Q: The target is large ribosomal subunit protein uL23 from the DPANN group, with this sequence: MIIQYPLSTEKSIRLMESENKLIFVVSPKATKPEIKKEIEQMLKVTVDKVTVLIGADGRKRAYVKFGKDTPAIDVATKLGLM

The starting antibody Fv, numbered sequentially along its heavy chain (HC) and light chain (LC), is: VH: EVQLQESGAELMKPGASVKISCKATGYPYTLLGLEWIKQRPGHSLEWIGEILAWIGKTYYNEKVKGKVTFTADASSNTAYMQLSSLTSEDSAVYYCARMDSTRQYWGQGTTLTVSS VL: DIELTQSPATLSVTPGDSVSLSCRASQSVIFLLHWYQQKSHESPRLLIKYASKRASGIPSRFSGSGSGTDFTLSINSVETEDFGVYFCQQRFIGTRTFGGGTKLDIK

Folding the sequences together gives this model.
Amino acid sequence: MIIQYPLSTEKSIRLMESENKLIFVVSPKATKPEIKKEIEQMLKVTVDKVTVLIGADGRKRAYVKFGKDTPAIDVATKLGLM
Amino acid sequence: EVQLQESGAELMKPGASVKISCKATGYPYTLLGLEWIKQRPGHSLEWIGEILAWIGKTYYNEKVKGKVTFTADASSNTAYMQLSSLTSEDSAVYYCARMDSTRQYWGQGTTLTVSS
Amino acid sequence: DIELTQSPATLSVTPGDSVSLSCRASQSVIFLLHWYQQKSHESPRLLIKYASKRASGIPSRFSGSGSGTDFTLSINSVETEDFGVYFCQQRFIGTRTFGGGTKLDIK
Repeated sequence: MIIQYPLSTEKSIRLMESENKLIFVVSPKATKPEIKKEIEQMLKVTVDKVTVLIGADGRKRAYVKFGKDTPAIDVATKLGLM
Repeated sequence: EVQLQESGAELMKPGASVKISCKATGYPYTLLGLEWIKQRPGHSLEWIGEILAWIGKTYYNEKVKGKVTFTADASSNTAYMQLSSLTSEDSAVYYCARMDSTRQYWGQGTTLTVSS
Repeated sequence: DIELTQSPATLSVTPGDSVSLSCRASQSVIFLLHWYQQKSHESPRLLIKYASKRASGIPSRFSGSGSGTDFTLSINSVETEDFGVYFCQQRFIGTRTFGGGTKLDIK
């Protein structure tokens, strides 16, 4: 599985509310299309965009933006994150 | 429709161990996440923790570390909570619960009685 | 752990009264606060999620408000089926704690 775990901080929760995004730590070799596909297939939702960056800790983070019909908080709830 | 069915009531002696099950039916929501809650008679609800089976992670209330272990069996869509070294303080109703975007599903509760 | 303090502990009312139940958190939980109803010998029932959103099938006489540390559950025109115990729960980072409960009794 490409997704390793979610980030759950006050900042990530604010992004969820304001930008409809969730943040995941992912496998270092994971590509944006692979991350999008895995999330869409696992949850049967629409992902609008995936952005990745390497954090200061060397871990790859995926910022996943969901479609307007898919509130990020509902996704988080389904995944047991909140 | 998701339903959570817990194992039946347990009468145990101090020092024993018990394993309570929670079987989900419907689409496999327990593979995503499941919580466990304790309620002693006349007391409030106490969150014990959760298992996120989809990433293989468990999270426990710090107060129950060493007492409680969560596991899951994906093939049977069943989650388990094991309680060890039972005392009378463990006598309670234990719930499993699963939240989705519109509602929260609760098991019927498992009554555990620990008496000498 | 984040402590939740509910007040009052018990509230006696007549059907038709409107009531407000308080839940205060020891630190900010932003909007990550749920309200539950529990009747005798039953599993809890989710009423309000994320401070202000009614769960599926919950009558409109129930409403929630607040953010940060102060939260309120309001019941407009209490009905006889509403008597029971009400709990708040925070779901911010870490242990998801419950309040001590408010018992709503018929007068």

A: Every structure and every effect on binding described here is a computational prediction, not a measurement.

Q: What does the substitution HC E50D do?

A: It gives a poorer predicted binder, so the starting design stays as the baseline. In CDR-H2, glutamate and aspartate both only graze target G80. The side chain gets shorter and keeps its charge, and the contacts do not explain the loss.

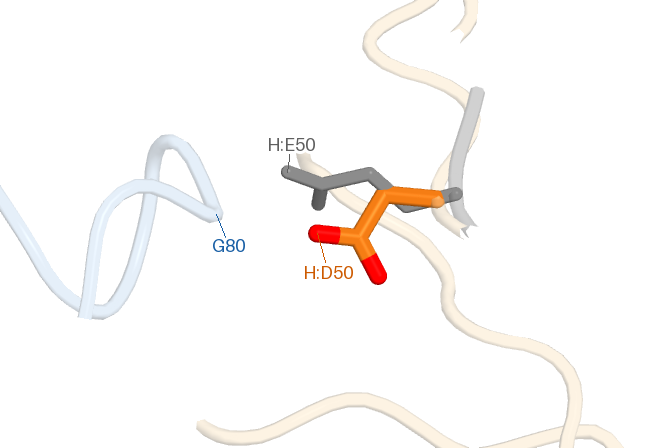
HC E50D is shown near target G80, with the old side chain in gray, the new one in orange and the target in blue. Only one of the repeated predictions is pictured each time, with dashes for its possible hydrogen bonds; the text counts only contacts that most of the models share.

Q: How does LC L32P fare?

A: Predicted affinity is far lower. This CDR-L1 leucine rests against target I13 and M82, whereas the proline candidate has no reliable placement. Proline has less reach and restricts the backbone, so it may both uncover that hydrophobic patch and distort the loop.

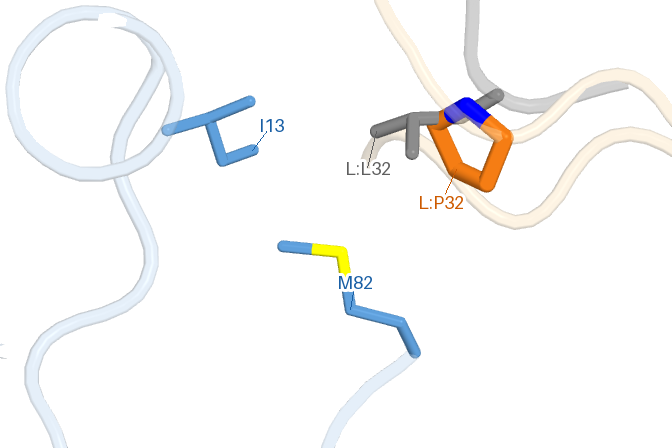
LC L32P is overlaid on the baseline pose beside target I13 and M82.

Q: What about HC L52A?

A: This candidate is predicted to bind much more weakly. The leucine in CDR-H2 lies against target G80, and with alanine the binding pose becomes uncertain. Glycine has no side chain to offer, so the binder probably has to supply the bulk that closes the gap.

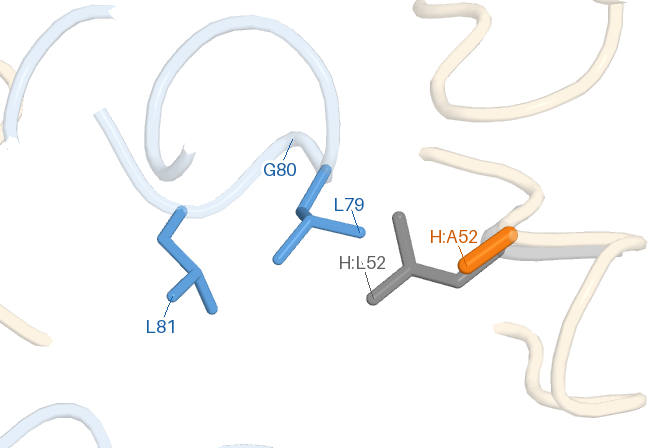
HC L52A is shown with target L79, G80 and L81.

Q: And LC R91V?

A: It is a far poorer predicted binder. The CDR-L3 arginine lies along target M82 and hydrogen-bonds to its backbone, while valine yields no dependable pose. A short, branched hydrocarbon can neither reach as far nor donate that bond, which plausibly accounts for the loss.

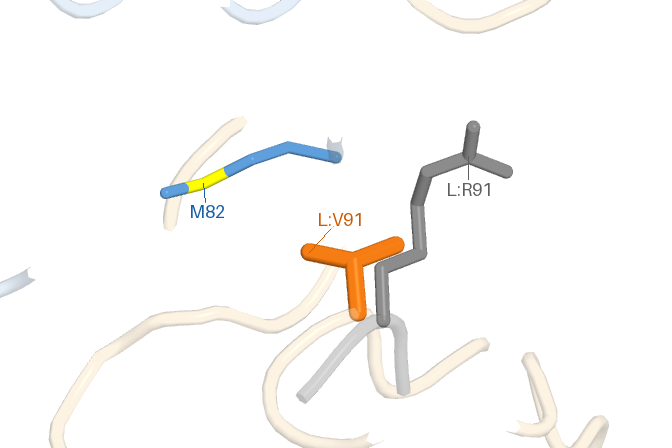
LC R91V is superimposed on the baseline pose next to target M82.

Q: What happens with LC R96V?

A: Predicted affinity is much lower. This arginine, also in CDR-L3, hydrogen-bonds to the backbone of target G80 and L81 and touches M82. Valine makes no persistent contact, and the binder adopts a different pose. That suggests the arginine helps set the binder's orientation on this target loop.

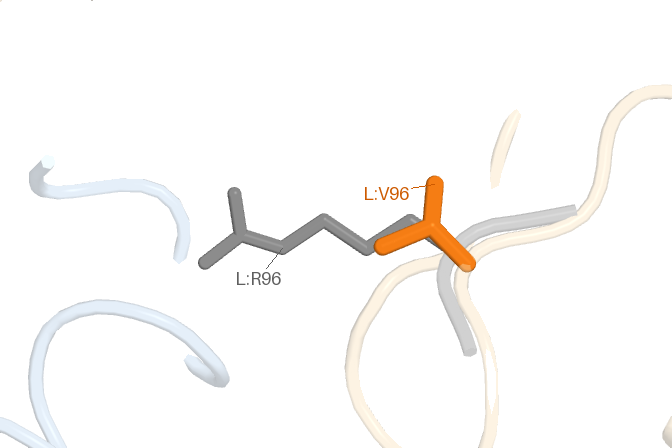
LC R96V is shown with the old binder laid onto the new pose and no target residue near enough to draw.

Q: How does LC Y50K compare with the baseline?

A: It is predicted to bind worse. The CDR-L2 tyrosine sits against target I73 and hydrogen-bonds to T77. Lysine trades these for a salt bridge with target D74, and LC L32 also loses contact with target I13. The new charge pair apparently does not repay the lost packing and hydrogen bond.

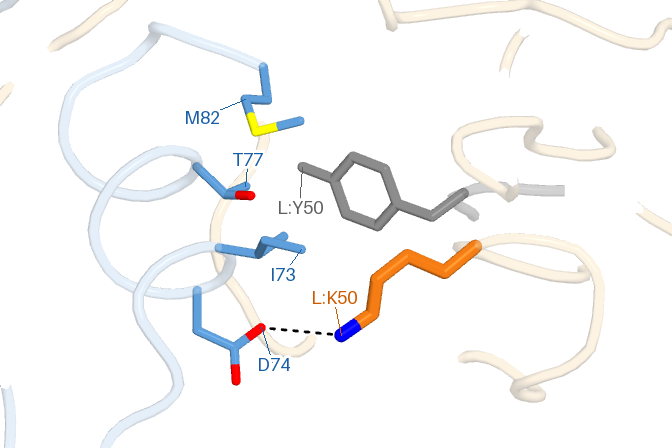
LC Y50K is shown among target I73, D74, T77 and M82.

Q: What does LC R96L give?

A: It gives a much poorer predicted binder, with no trustworthy pose. Leucine is larger than valine, but it is equally unable to replace arginine's hydrogen bonds to target G80 and L81. Together, the two substitutions suggest that hydrophobic bulk alone is not enough here.

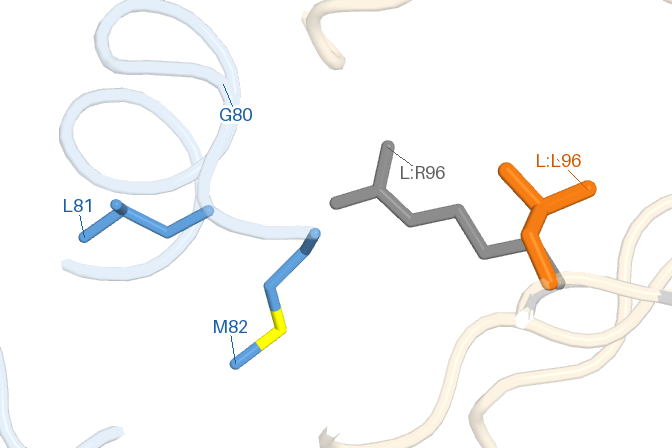
LC R96L is overlaid on the baseline pose with target G80, L81 and M82.

Q: What is the effect of HC Y27R?

A: The candidate is predicted to bind more weakly. Neither residue at this CDR-H1 position keeps in touch with the target, so the contacts offer no explanation. An effect on the loop's own shape is possible, but that is conjecture.

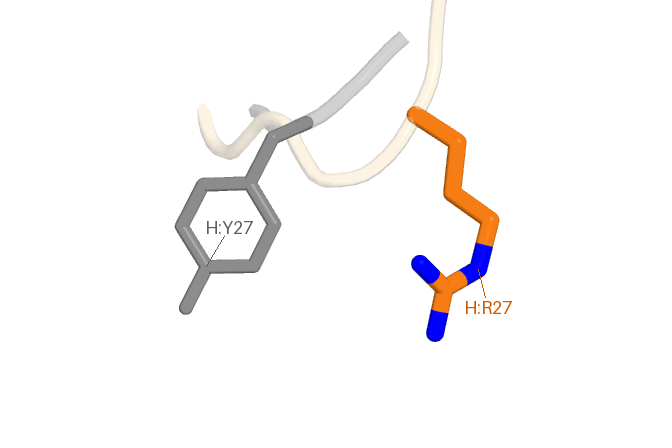
HC Y27R is shown with the old binder laid onto the new pose and no target residue within drawing range.

Q: And HC S101R?

A: Predicted affinity is lower. In CDR-H3, serine and arginine both sit against target D74, and no salt bridge appears despite the opposite charges. With the contact unchanged, the cause is unclear, though confining a long, flexible side chain may carry a cost.

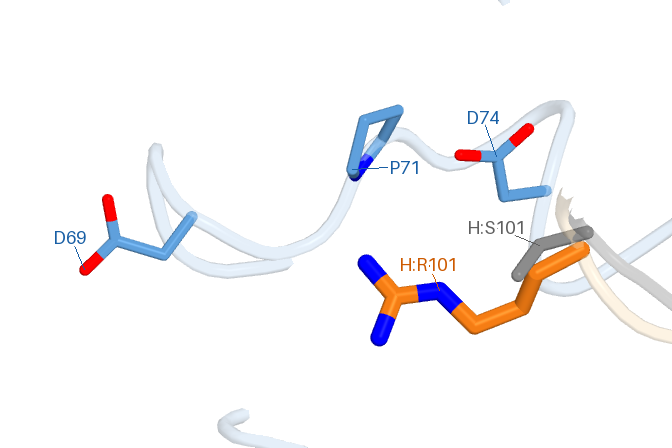
HC S101R is shown with target D69, P71 and D74.

Q: What happens when HC S101T and LC L32K come together?

A: The pair is predicted to bind far worse. In the baseline, HC S101 meets target D74 and LC L32 covers target I13 and M82, but this candidate cannot be placed with confidence. Putting lysine's charge on a hydrophobic patch is a plausible cause, although neither substitution is tested alone.

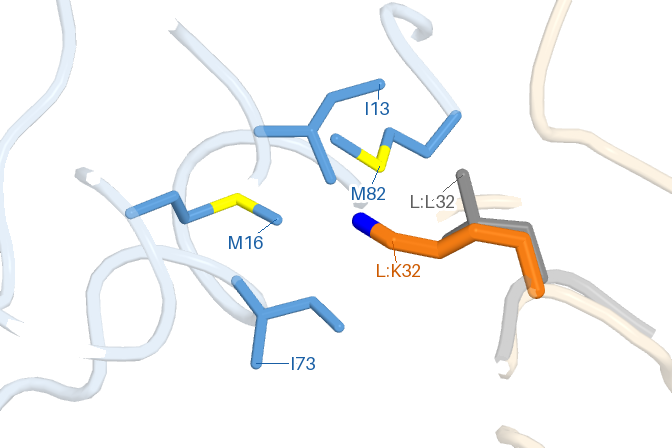
LC L32K is overlaid on the baseline pose among target I13, M16, I73 and M82.

Q: How does LC R91Q do?

A: It is predicted to bind much more weakly, and no clear pose emerges. Unlike valine, glutamine can donate hydrogen bonds, yet it too fails to stand in for arginine at target M82. The position may need arginine's length, its positive charge or both.

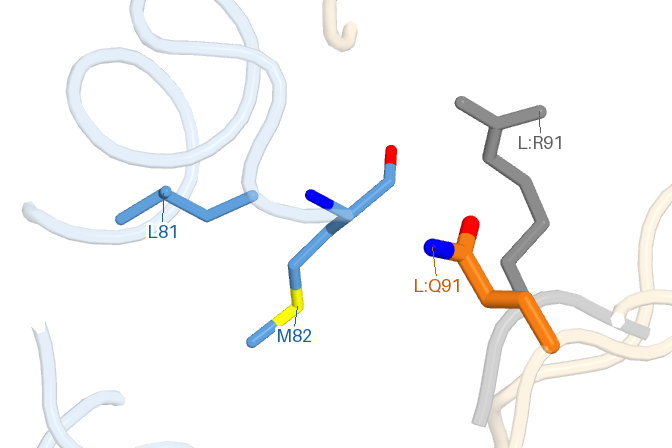
LC R91Q is superimposed on the baseline pose beside target L81 and M82.

Q: What about HC W54M?

A: Predicted affinity is far lower. The CDR-H2 tryptophan nestles among target M1, M42 and L79 and hydrogen-bonds to the L79 backbone. With methionine, the pose is unresolved. Methionine is hydrophobic too, but it lacks the broad, rigid ring and the ring NH that seem to suit this site.

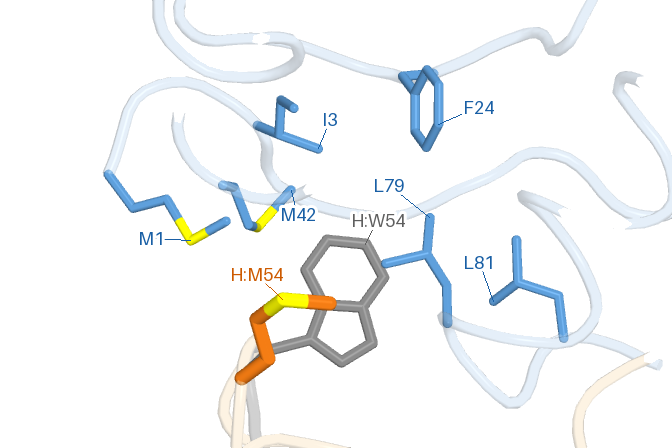
HC W54M is overlaid on the baseline pose with target M1, I3, F24, M42, L79 and L81.

Q: What does HC S101P do?

A: It makes a better predicted binder, which becomes the baseline. Proline lies against target D74 just as serine does, so a change of partner does not explain the gain. Its ring restricts the backbone and may hold CDR-H3 in a suitable shape, which the flexible arginine would not do.

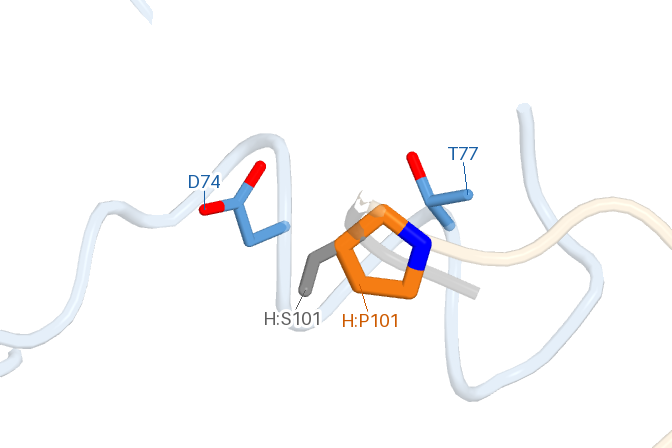
HC S101P is shown next to target D74 and T77.

Q: How does HC W54S fare on that baseline?

A: It is predicted to bind far worse. Here the tryptophan touches target M1, I3, P6, M42 and L79 and keeps its hydrogen bond to the L79 backbone. The serine candidate has no reliable pose. Since both a small polar residue and a flexible hydrophobic one fall short, the site probably depends on tryptophan's combination of size, shape and hydrogen bonding.

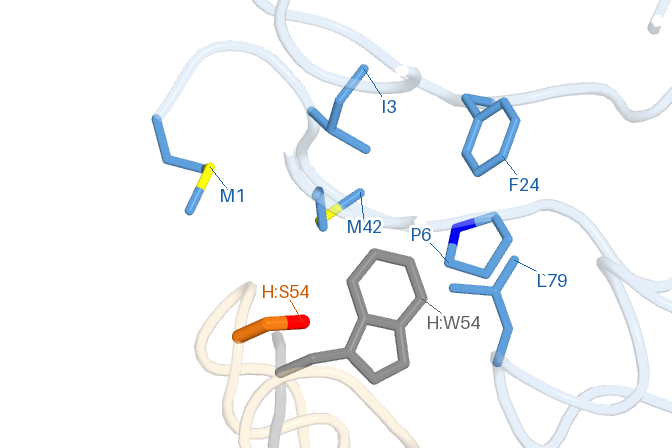
HC W54S is shown among target M1, I3, P6, F24, M42 and L79.

Q: And LC I93M?

A: This is a far poorer predicted binder. The CDR-L3 isoleucine rests on target T9, E10 and I13. With methionine the pose shifts, and the residue instead meets target K78, with a hydrogen bond between their backbones. HC W54 also loses target P6, and HC K57 loses target Y5. Isoleucine's compact, branched shape may help keep the whole binder seated.

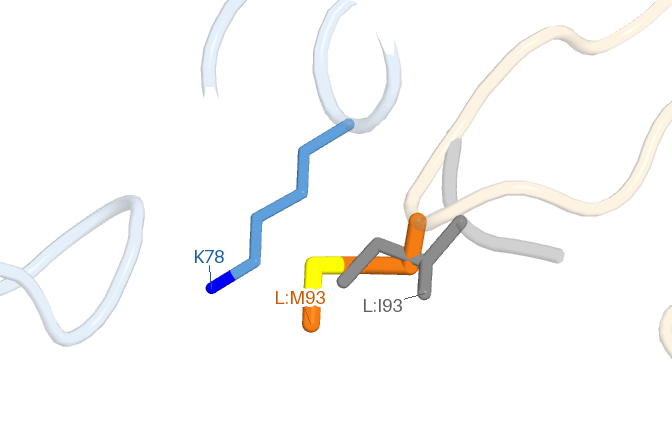
LC I93M is shown by target K78, with the old binder laid onto the new pose.

Q: What comes of HC G33S?

A: The candidate is predicted to bind more tightly, so this substitution joins HC S101P in the baseline. The CDR-H1 glycine has no lasting target contact, while serine brushes target K78, L79 and G80. Elsewhere, HC W54 gains contact with target F24, and LC I93 with target S8. Serine may fill a small gap or steady the loop, letting other residues settle closer.

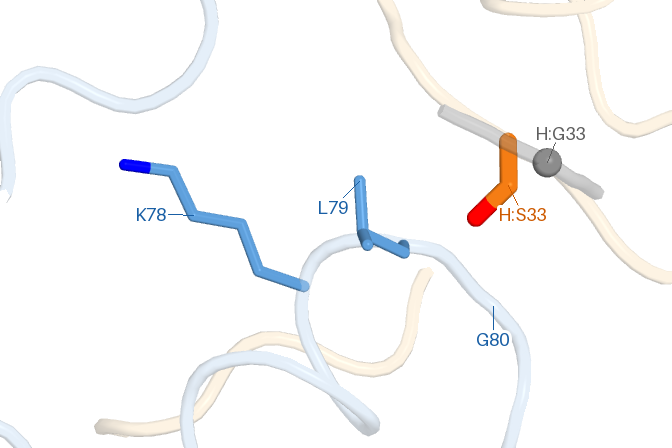
HC G33S is shown beside target K78, L79 and G80.

Q: What about HC L34M together with LC I30L?

A: Predicted affinity is higher, and both substitutions are carried forward. At HC 34 in CDR-H1, neither residue makes a sustained target contact. At LC 30 in CDR-L1, isoleucine touches target E10, whereas leucine lies against I13 and R14. Its different branching may fit that helix better, but neither substitution can be credited separately.

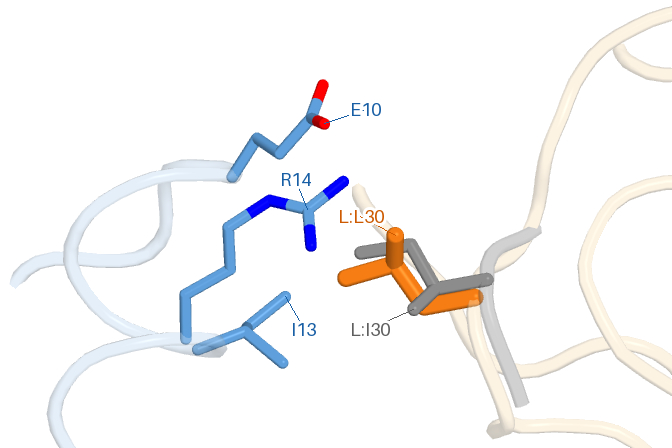
LC I30L is shown with target E10, I13 and R14.

Q: Which design is best overall?

A: The one carrying HC G33S, HC L34M, HC S101P and LC I30L is predicted to bind far better than the start, and its interface is modelled with confidence. Its sequence is: VH: EVQLQESGAELMKPGASVKISCKATGYPYTLLSMEWIKQRPGHSLEWIGEILAWIGKTYYNEKVKGKVTFTADASSNTAYMQLSSLTSEDSAVYYCARMDPTRQYWGQGTTLTVSS VL: DIELTQSPATLSVTPGDSVSLSCRASQSVLFLLHWYQQKSHESPRLLIKYASKRASGIPSRFSGSGSGTDFTLSINSVETEDFGVYFCQQRFIGTRTFGGGTKLDIK

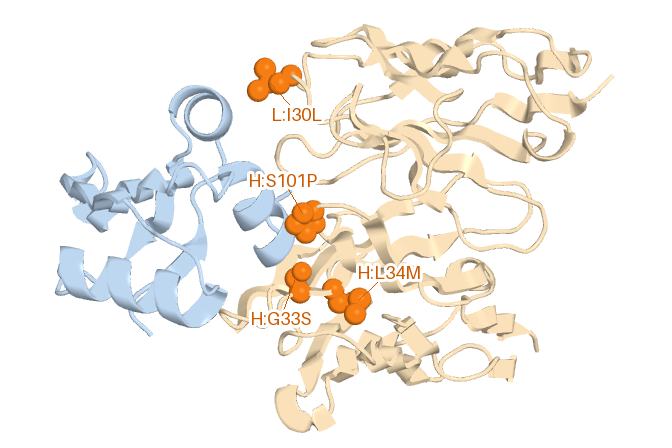
The whole final complex is shown with the target in pale blue, the binder in pale orange and the side chains that differ from the start as orange spheres.

Q: What does this target want from a binder?

A: The predictions favor hydrogen-bond donors along the target backbone from K78 to M82. HC R98 bonds to target K78, HC W54 to L79, LC R96 to G80 and L81, and LC R91 to M82. Arginine is preferred over every alternative tried at LC 91 and LC 96. So is tryptophan at HC 54, where its ring also covers target M1, I3, F24 and M42.

Around those bonds, they favor well-fitted hydrophobic and aromatic side chains: HC L52 on target G80, LC L32 on target I13 and M82, and LC I93 on target S8, T9 and I13. LC Y50 both covers target I73 and hydrogen-bonds to T77. The predicted gains leave all these residues in place and come from proline at HC 101, serine at HC 33, and the pairing of LC L30 with HC M34.

The predictions argue against shrinking HC L52 or HC W54, putting proline or probably lysine at LC 32, and exchanging LC I93 for methionine. They also disfavor lysine at LC 50 and arginine at HC 101, despite the nearby negative charge of target D74. Even HC Y27 and HC E50, with little or no target contact, should not be assumed free to change.